A tyrosine projects from a helix near the end of the target chain, with a lysine and a histidine on the neighbouring turns. It belongs to an opioid growth factor receptor (OGFr) conserved domain-containing protein from Gammaproteobacteria, possibly represented here by a single domain. The binder is an 89-residue helical miniprotein.

Target: MNIYLFLKGLEPDDKGRFIYDIWNFSDTEIECNHDFIQRLFPLNEPNSLSLNKFYIEDPAIIEQIRIDPTIAKNFITSKNFYLAFLSRNEGWQYRYNHNQLRITRIIKSLLLLVSREEAESFHQQVISLINPNSSIPAKAHDYWNHALGNEPASRAS

Starting binder: NQAELDAAIDEGFELAYEAQDIVRAIGTIPAAAEKLVVKAQGVAEGYDEDDNDTDPSPEGRIRRYKKAIVLYKEALEYLKKEAEKKAKQ

The two are predicted to dock like this:
Amino acid sequence: MNIYLFLKGLEPDDKGRFIYDIWNFSDTEIECNHDFIQRLFPLNEPNSLSLNKFYIEDPAIIEQIRIDPTIAKNFITSKNFYLAFLSRNEGWQYRYNHNQLRITRIIKSLLLLVSREEAESFHQQVISLINPNSSIPAKAHDYWNHALGNEPASRAS
Amino acid sequence: NQAELDAAIDEGFELAYEAQDIVRAIGTIPAAAEKLVVKAQGVAEGYDEDDNDTDPSPEGRIRRYKKAIVLYKEALEYLKKEAEKKAKQ
């Protein structure tokens, strides 16, 4: 797949899905399908398994993405799509949950490919969704803050 | 069974975060450790290409998280060795 053209909405991913097809996923698809999150929110770090195609190695491609206003708008749409899912489904707030790792990825990807402002906005919107009786592990919060470039309050000793 | 699933999930995530803590501290990940971490994540969540255990029940999830725990522990061996090597420099 061509990650730049996929993010731009001009070509499908390697599963035959355009970005706007993913935005139409049901909550069940969002929860149970994990190959979409790496495509919506790519990183620049290699993966030694078959996921290398979803990591962006070339800094020139990263810069091309960062300056493209259509891609920036599509990242905001993808961000809001996932926030809506988190708003509708509160299970991620209780104990360890894989959506907490997805939140870390989204923060990193927005910081890398969009801006600090969008990454900070996403994090604040996630925090605003958290119920008073939640039990999100401190480690998840630490990694969210670390992804933003903040010094985390480590609880490991 | 829900208690057993909760415990397996908790242990899997604790090991995953421990691995991430070490990588963050030393600034690198040995290739062998990276392969194991990636495989462990896929096994735990049911998307590893080579693990066909797709049973969505609590019992299936327990089996997958237990497999992932073994893989995370192996990755941590490599990570701890690399951390010791870096500490001697």

None of these binders has been made or assayed, and all structures and binding effects are computed. Each candidate carries mutations to the baseline, the best binder so far.

## Candidate 1: positions 17 and 38

The mutations are tyrosine 17 to phenylalanine and valine 38 to alanine. In the binder's first helix, Tyr17 lies against the target's Tyr96, Leu101, Lys139 and Tyr143; in the second, Val38 meets target Leu49. Relative to the baseline, the candidate is predicted to bind far worse. No reliable binding arrangement emerges, so the lost hydroxyl and the lost methyl groups remain equally open explanations.

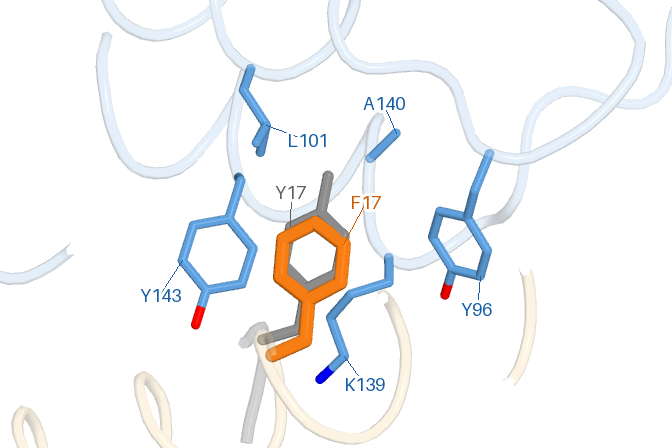
Tyrosine 17 to phenylalanine, with the old side chain gray, the new one orange, and target residues including Tyr96, Leu101 and Tyr143 blue. Here and below, any dashes link polar atoms that lie close in one sampled model; only those that persist from model to model count as bonds in the text.

## Candidate 2: positions 21 and 45

Aspartate 21 to leucine accompanies glutamate 45 to tyrosine. Binder Asp21 forms a salt bridge with target Lys139 and hydrogen-bonds to Tyr143, while binder Glu45 rests on target His98. The pair is expected to weaken binding greatly. Its placement on the target is uncertain. Leucine cannot replace the aspartate's polar bonds, although the bulky tyrosine may also contribute.

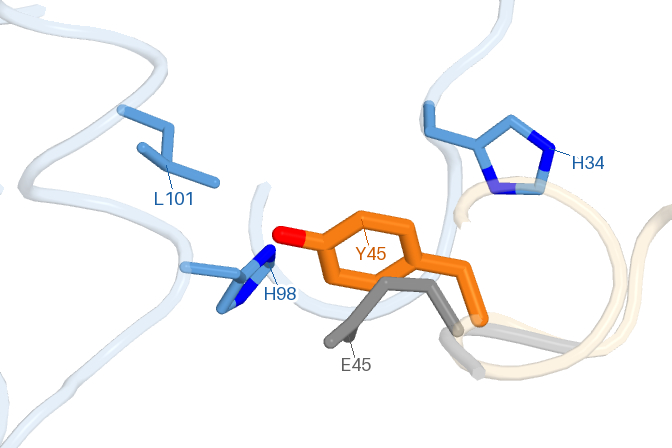
Glutamate 45 to tyrosine, overlaid on the baseline complex beside target His34, His98 and Leu101.

## Candidate 3: position 29

Isoleucine 29 to valine shortens a binder loop residue that has no consistent target contact. Predicted affinity rises. Binder Val29 and Val23 both now meet target Leu49, suggesting that one fewer carbon lets this region settle around the leucine. The mutation enters the baseline.

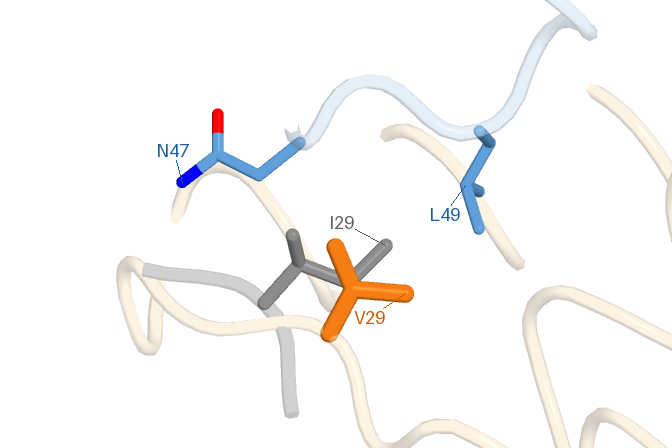
Isoleucine 29 to valine, with target Asn47 and Leu49.

## Candidate 4: position 10

Aspartate 10 to lysine reverses a first-helix charge that pairs with target Arg95, on a residue also touching Tyr96. Against the baseline, modelled binding is much poorer. The lysine keeps the Tyr96 contact but loses the salt bridge, and probably adds repulsion from the arginine.

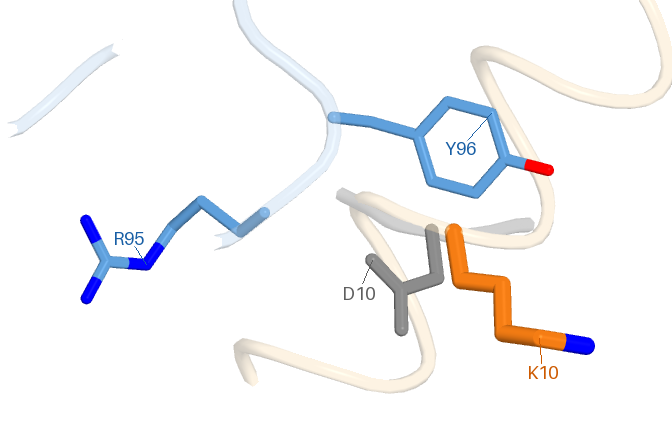
Aspartate 10 to lysine, with target Arg95 and Tyr96.

## Candidate 5: position 13

Phenylalanine 13 to valine removes a first-helix ring that sits against the target's Tyr96, Asn97, His98 and Leu101. This is expected to weaken binding. Valine reaches the same four residues, but presumably covers them less fully. The binder gains contacts around target Ala140 and Tyr143, while its Val29 loses Leu49.

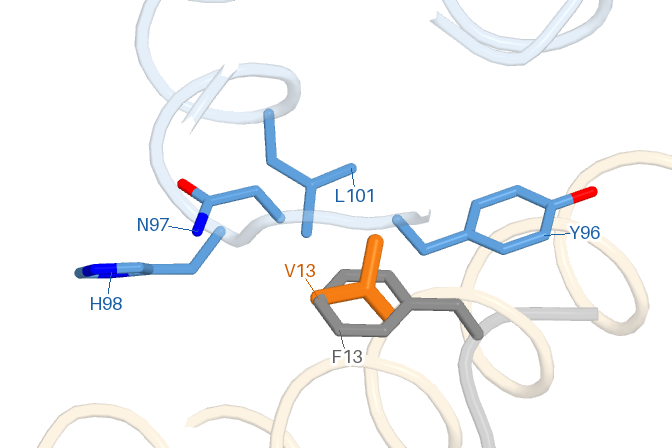
Phenylalanine 13 to valine, with target Tyr96, Asn97, His98 and Leu101.

## Candidate 6: positions 13 and 14

Phenylalanine 13 to methionine is combined with glutamate 14 to leucine. The ring occupies the same four-residue patch, and the glutamate leans on target Tyr96. Computed affinity falls sharply. No dependable complex is obtained. A need for the ring would fit both substitutions at position 13, but the leucine's share is unknown.

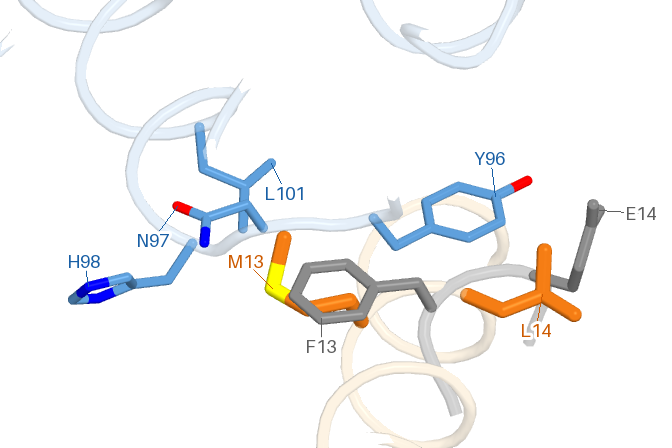
Phenylalanine 13 to methionine and glutamate 14 to leucine, with target Tyr96, Asn97, His98 and Leu101.

## Candidate 7: position 20

Glutamine 20 to glutamate puts a charge on a first-helix residue lying against target Tyr143. Compared with the baseline, the candidate is predicted to bind far worse. Yet the glutamate keeps Tyr143, reaches Leu49 and hydrogen-bonds to Ser48 of the target. Stripping water from a carboxylate among these largely nonpolar neighbours may cost more than the new contacts repay.

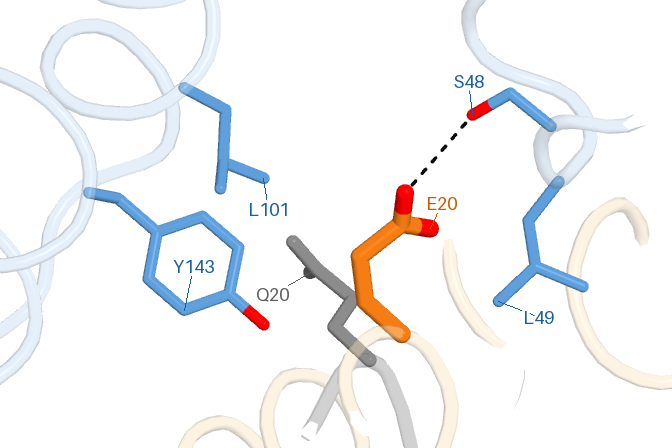
Glutamine 20 to glutamate, with target Ser48, Leu49, Leu101 and Tyr143.

## Candidate 8: positions 20 and 34

Glutamine 20 to methionine comes with glutamate 34 to glutamine. Binder Gln20 contacts target Tyr143, while Glu34, in the second helix, only grazes Pro46, Ser48 and Leu49. Together they are expected to improve binding. Met20 lies against target Leu101 and Tyr143, with a backbone hydrogen bond to the latter, and Gln34 bonds to the backbone of target Ser48. Uncharged side chains plausibly suit both places, though their contributions cannot be separated. Both are carried forward.

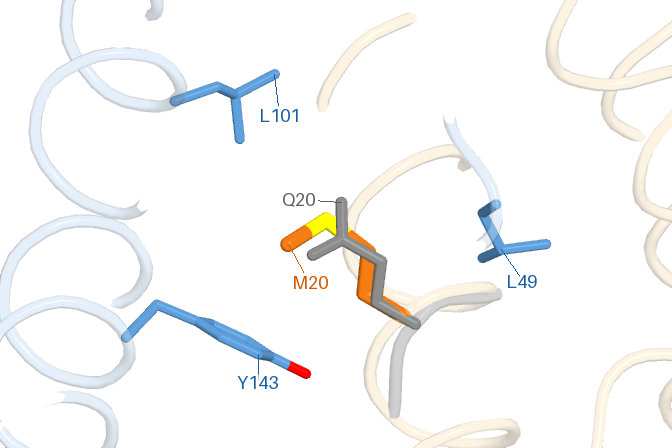
Glutamine 20 to methionine, with target Leu49, Leu101 and Tyr143.

## Candidate 9: positions 27 and 29

Glycine 27 to threonine and valine 29 to serine alter one binder loop. The glycine brushes target Asn47, and the valine covers Asn47, Ser48 and Leu49. Predicted affinity drops steeply. Thr27 makes no lasting contact and Ser29 scarcely reaches Asn47. Binder Val23 and Val37 lose Leu49, and Gln34 loses its hydrogen bond. A polar serine may undo the nonpolar cluster, or the loop may need glycine's flexibility.

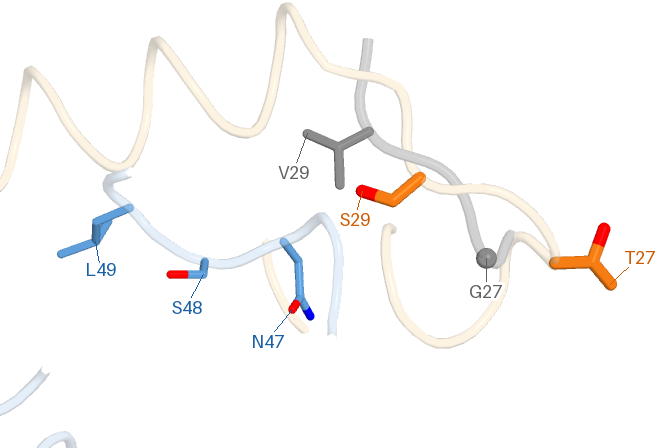
Valine 29 to serine and glycine 27 to threonine, with target Asn47, Ser48 and Leu49.

## Candidate 10: positions 9 and 24

Isoleucine 9 to leucine joins arginine 24 to lysine, both in the first helix. The isoleucine skims target Tyr96, and the arginine lies against Tyr143 and His146. Relative to the baseline, computed binding is far weaker. The model finds no convincing placement. Lysine retains the charge but lacks the flat guanidinium group that suits aromatic rings, a possible explanation that this pair does not isolate.

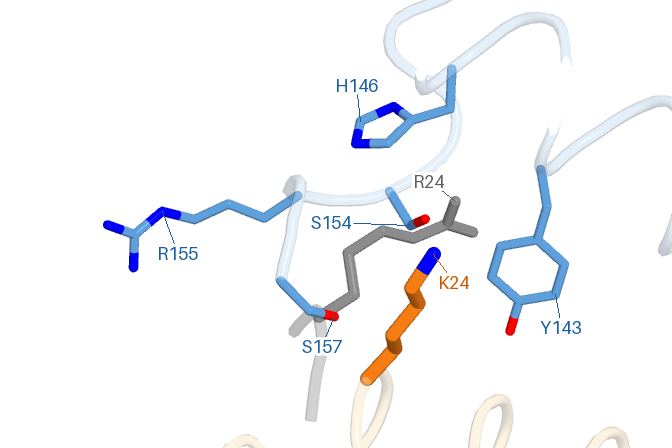
Arginine 24 to lysine, with target residues including Tyr143 and His146.

## Candidate 11: positions 9 and 47

Here isoleucine 9 to phenylalanine is paired with tyrosine 47 to histidine. Binder Ile9 is marginal to target Tyr96, while binder Tyr47, in a loop, rests on target His34. The mutations are expected to weaken binding. Neither new residue holds a target contact. Losing the ring-to-ring contact with His34 may matter, though position 9 could also be responsible.

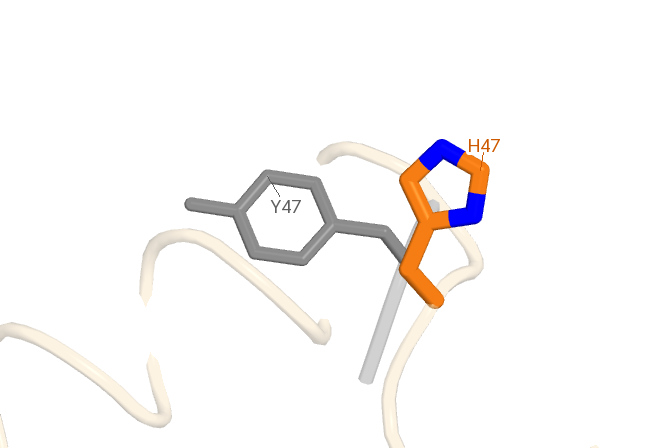
Tyrosine 47 to histidine, with the old binder overlaid on the new complex and no target residue near enough to draw.

## Candidate 12: positions 6 and 19

Aspartate 6 to valine and alanine 19 to glycine both fall in the first helix. In this baseline the aspartate touches target Arg95 without a salt bridge, and the alanine lightly meets Leu49. Predicted affinity is about level. Both replacements keep those contacts, and binder Leu79 reaches Leu49. Position 6 apparently needs no charge. The baseline stands.

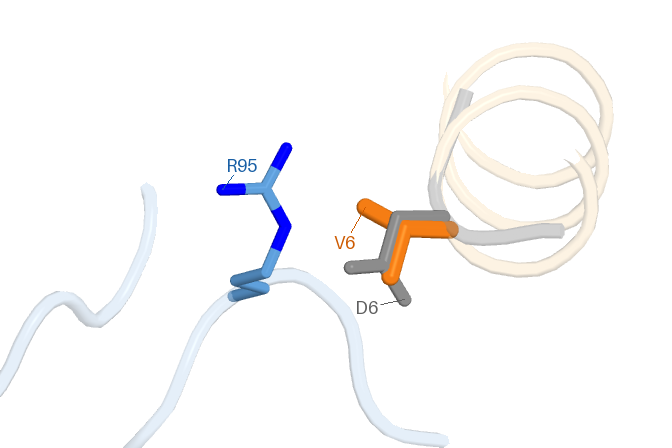
Aspartate 6 to valine, with target Arg95.

## Candidate 13: positions 24 and 27

Arginine 24 to asparagine accompanies glycine 27 to tyrosine. The arginine spans target Tyr143 and His146, and the glycine is just within reach of Asn47. Against the baseline, the pair is predicted to bind much worse. Asn24 hardly reaches either ring, Tyr27 finds no stable partner, and binder Asp10 loses target Tyr96. Lost reach at 24 and a strained loop at 27 are both plausible causes.

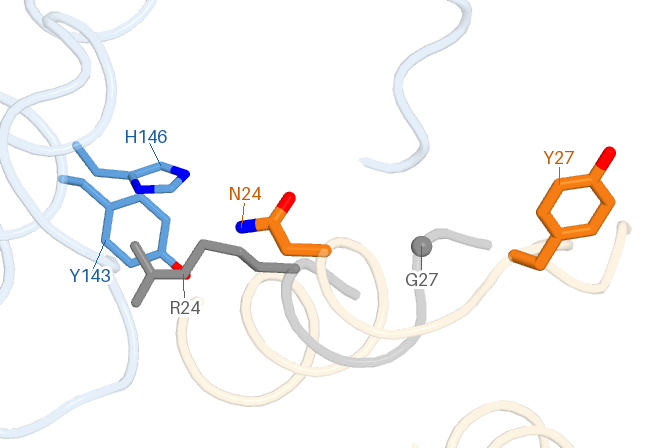
Arginine 24 to asparagine and glycine 27 to tyrosine, with target Tyr143 and His146.

## Candidate 14: position 52

Asparagine 52 to proline changes a binder loop residue with no regular target contact. It is expected to leave binding essentially as is. The proline also stays clear. Elsewhere, target Asp142 pairs with binder Arg24 but approaches the like-charged Asp21, effects that may cancel. The mutation is not kept.

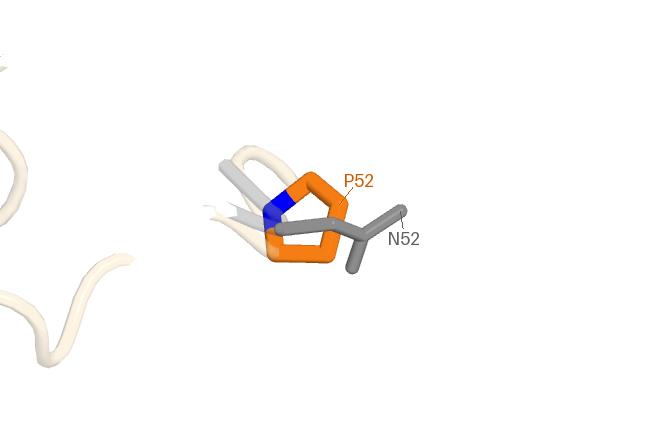
Asparagine 52 to proline, with no target residue near enough to draw.

## Candidate 15: position 61

Arginine 61 to glutamine removes a third-helix charge that does not engage the target. Computed affinity barely moves. The glutamine is likewise unengaged, and a renewed salt bridge between binder Asp6 and target Arg95 brings no evident benefit. The baseline is unchanged.

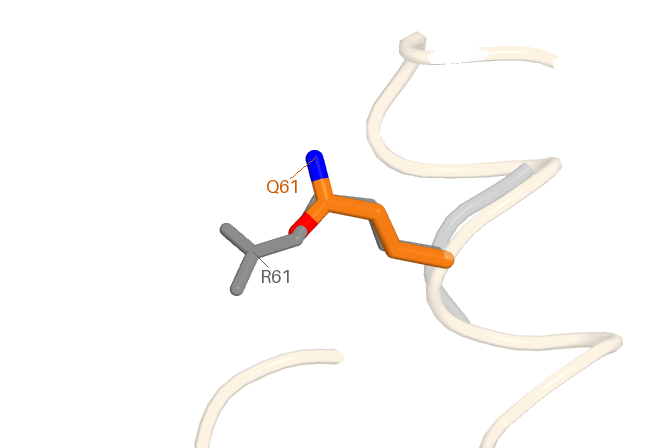
Arginine 61 to glutamine, with no target residue close enough to show.

## Candidate 16: positions 16 and 77

Alanine 16 to leucine, in the first helix, comes with glutamate 77 to proline, in the third. Neither original residue maintains a target contact. Relative to the baseline, the candidate is predicted to bind better. Leu16 just reaches target Leu101, and Pro77 stays off the interface. Binder Gln41 gains a hydrogen bond to the backbone of target Leu49, while Val29 loses Ser48. Subtle repacking is possible, but these contacts do not clearly explain the gain. Both mutations enter the baseline.

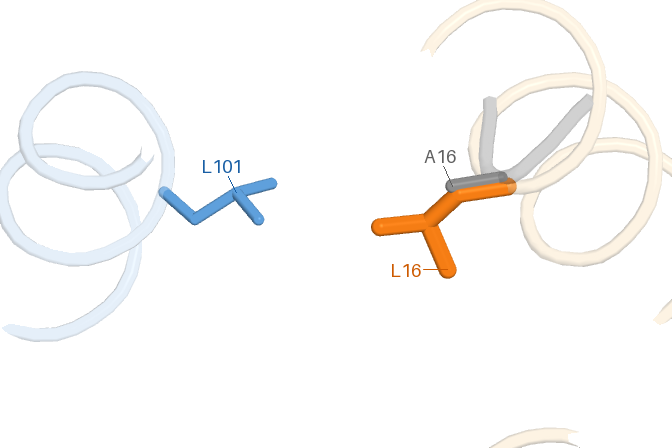
Alanine 16 to leucine, with target Leu101.

## Candidate 17: position 34

Glutamine 34 to tyrosine replaces the binder side chain that hydrogen-bonds to the backbone of target Ser48. Binding is expected to stay about the same. The ring rests against Ser48 instead, so packing can apparently substitute for that bond. Glutamine is retained.

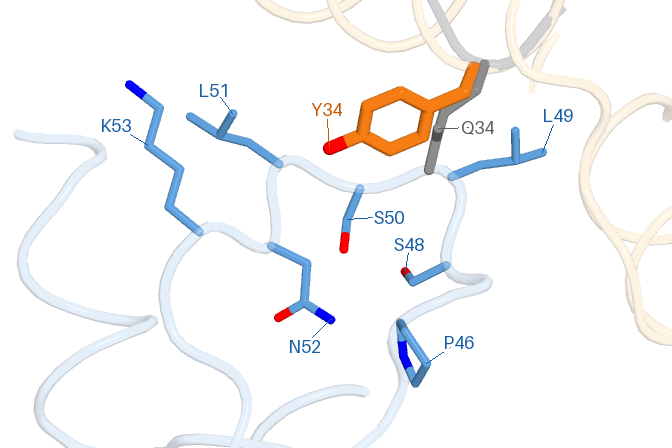
Glutamine 34 to tyrosine, with the target loop from Pro46 to Lys53.

## Candidate 18: position 45

Glutamate 45 to leucine changes a second-helix residue lying on target His98. Predicted affinity is little changed. The leucine keeps His98 and adds target His34, while binder Val38 loses target Leu51, perhaps an even trade. Glutamate stays.

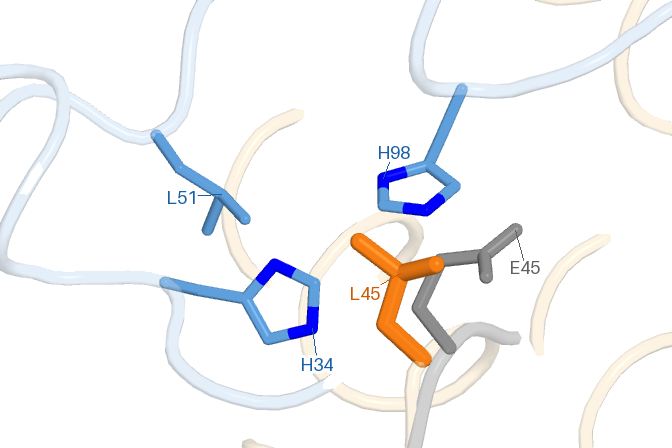
Glutamate 45 to leucine, with target His34, Leu51 and His98.

## What the target asks of a binder

Candidate 16 is the best overall, with a confidently modelled interface and far better predicted binding than the start. It carries alanine 16 to leucine, glutamine 20 to methionine, isoleucine 29 to valine, glutamate 34 to glutamine and glutamate 77 to proline.

Final binder: NQAELDAAIDEGFELLYEAMDIVRAIGTVPAAAQKLVVKAQGVAEGYDEDDNDTDPSPEGRIRRYKKAIVLYKEALPYLKKEAEKKAKQ

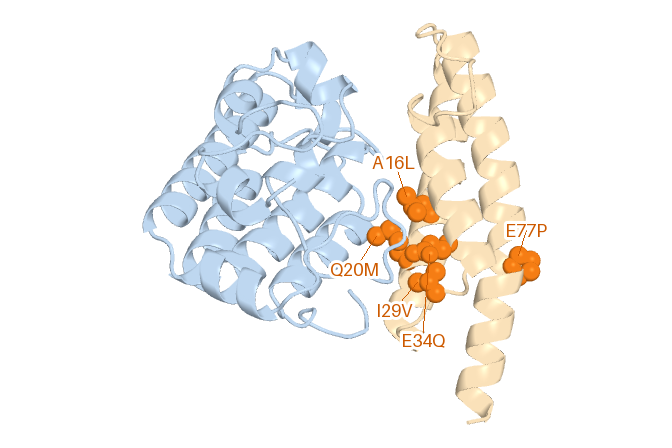
The final complex, with the target pale blue, the binder pale orange and side chains that differ from the start as orange spheres.

The predictions favor a first helix that presents an acid at 10 to target Arg95, a large ring at 13 to the patch from Tyr96 to Leu101, and an uncharged residue such as methionine at 20 to Leu101 and Tyr143. They also favor a compact nonpolar residue at 29, which joins binder Val23 and Val37 around target Leu49.

On the less certain evidence of paired mutations, they favor Leu16 and keeping the binder's Tyr17, Asp21 and Arg24 around target Tyr143, along with its Gly27 and Tyr47. Binder positions 6, 19, 34, 45, 52 and 61 tolerate at least one alternative.

The clearest things to avoid are a positive charge at 10, a small side chain at 13 and a negative charge at 20, where even added contacts accompany much weaker predicted binding.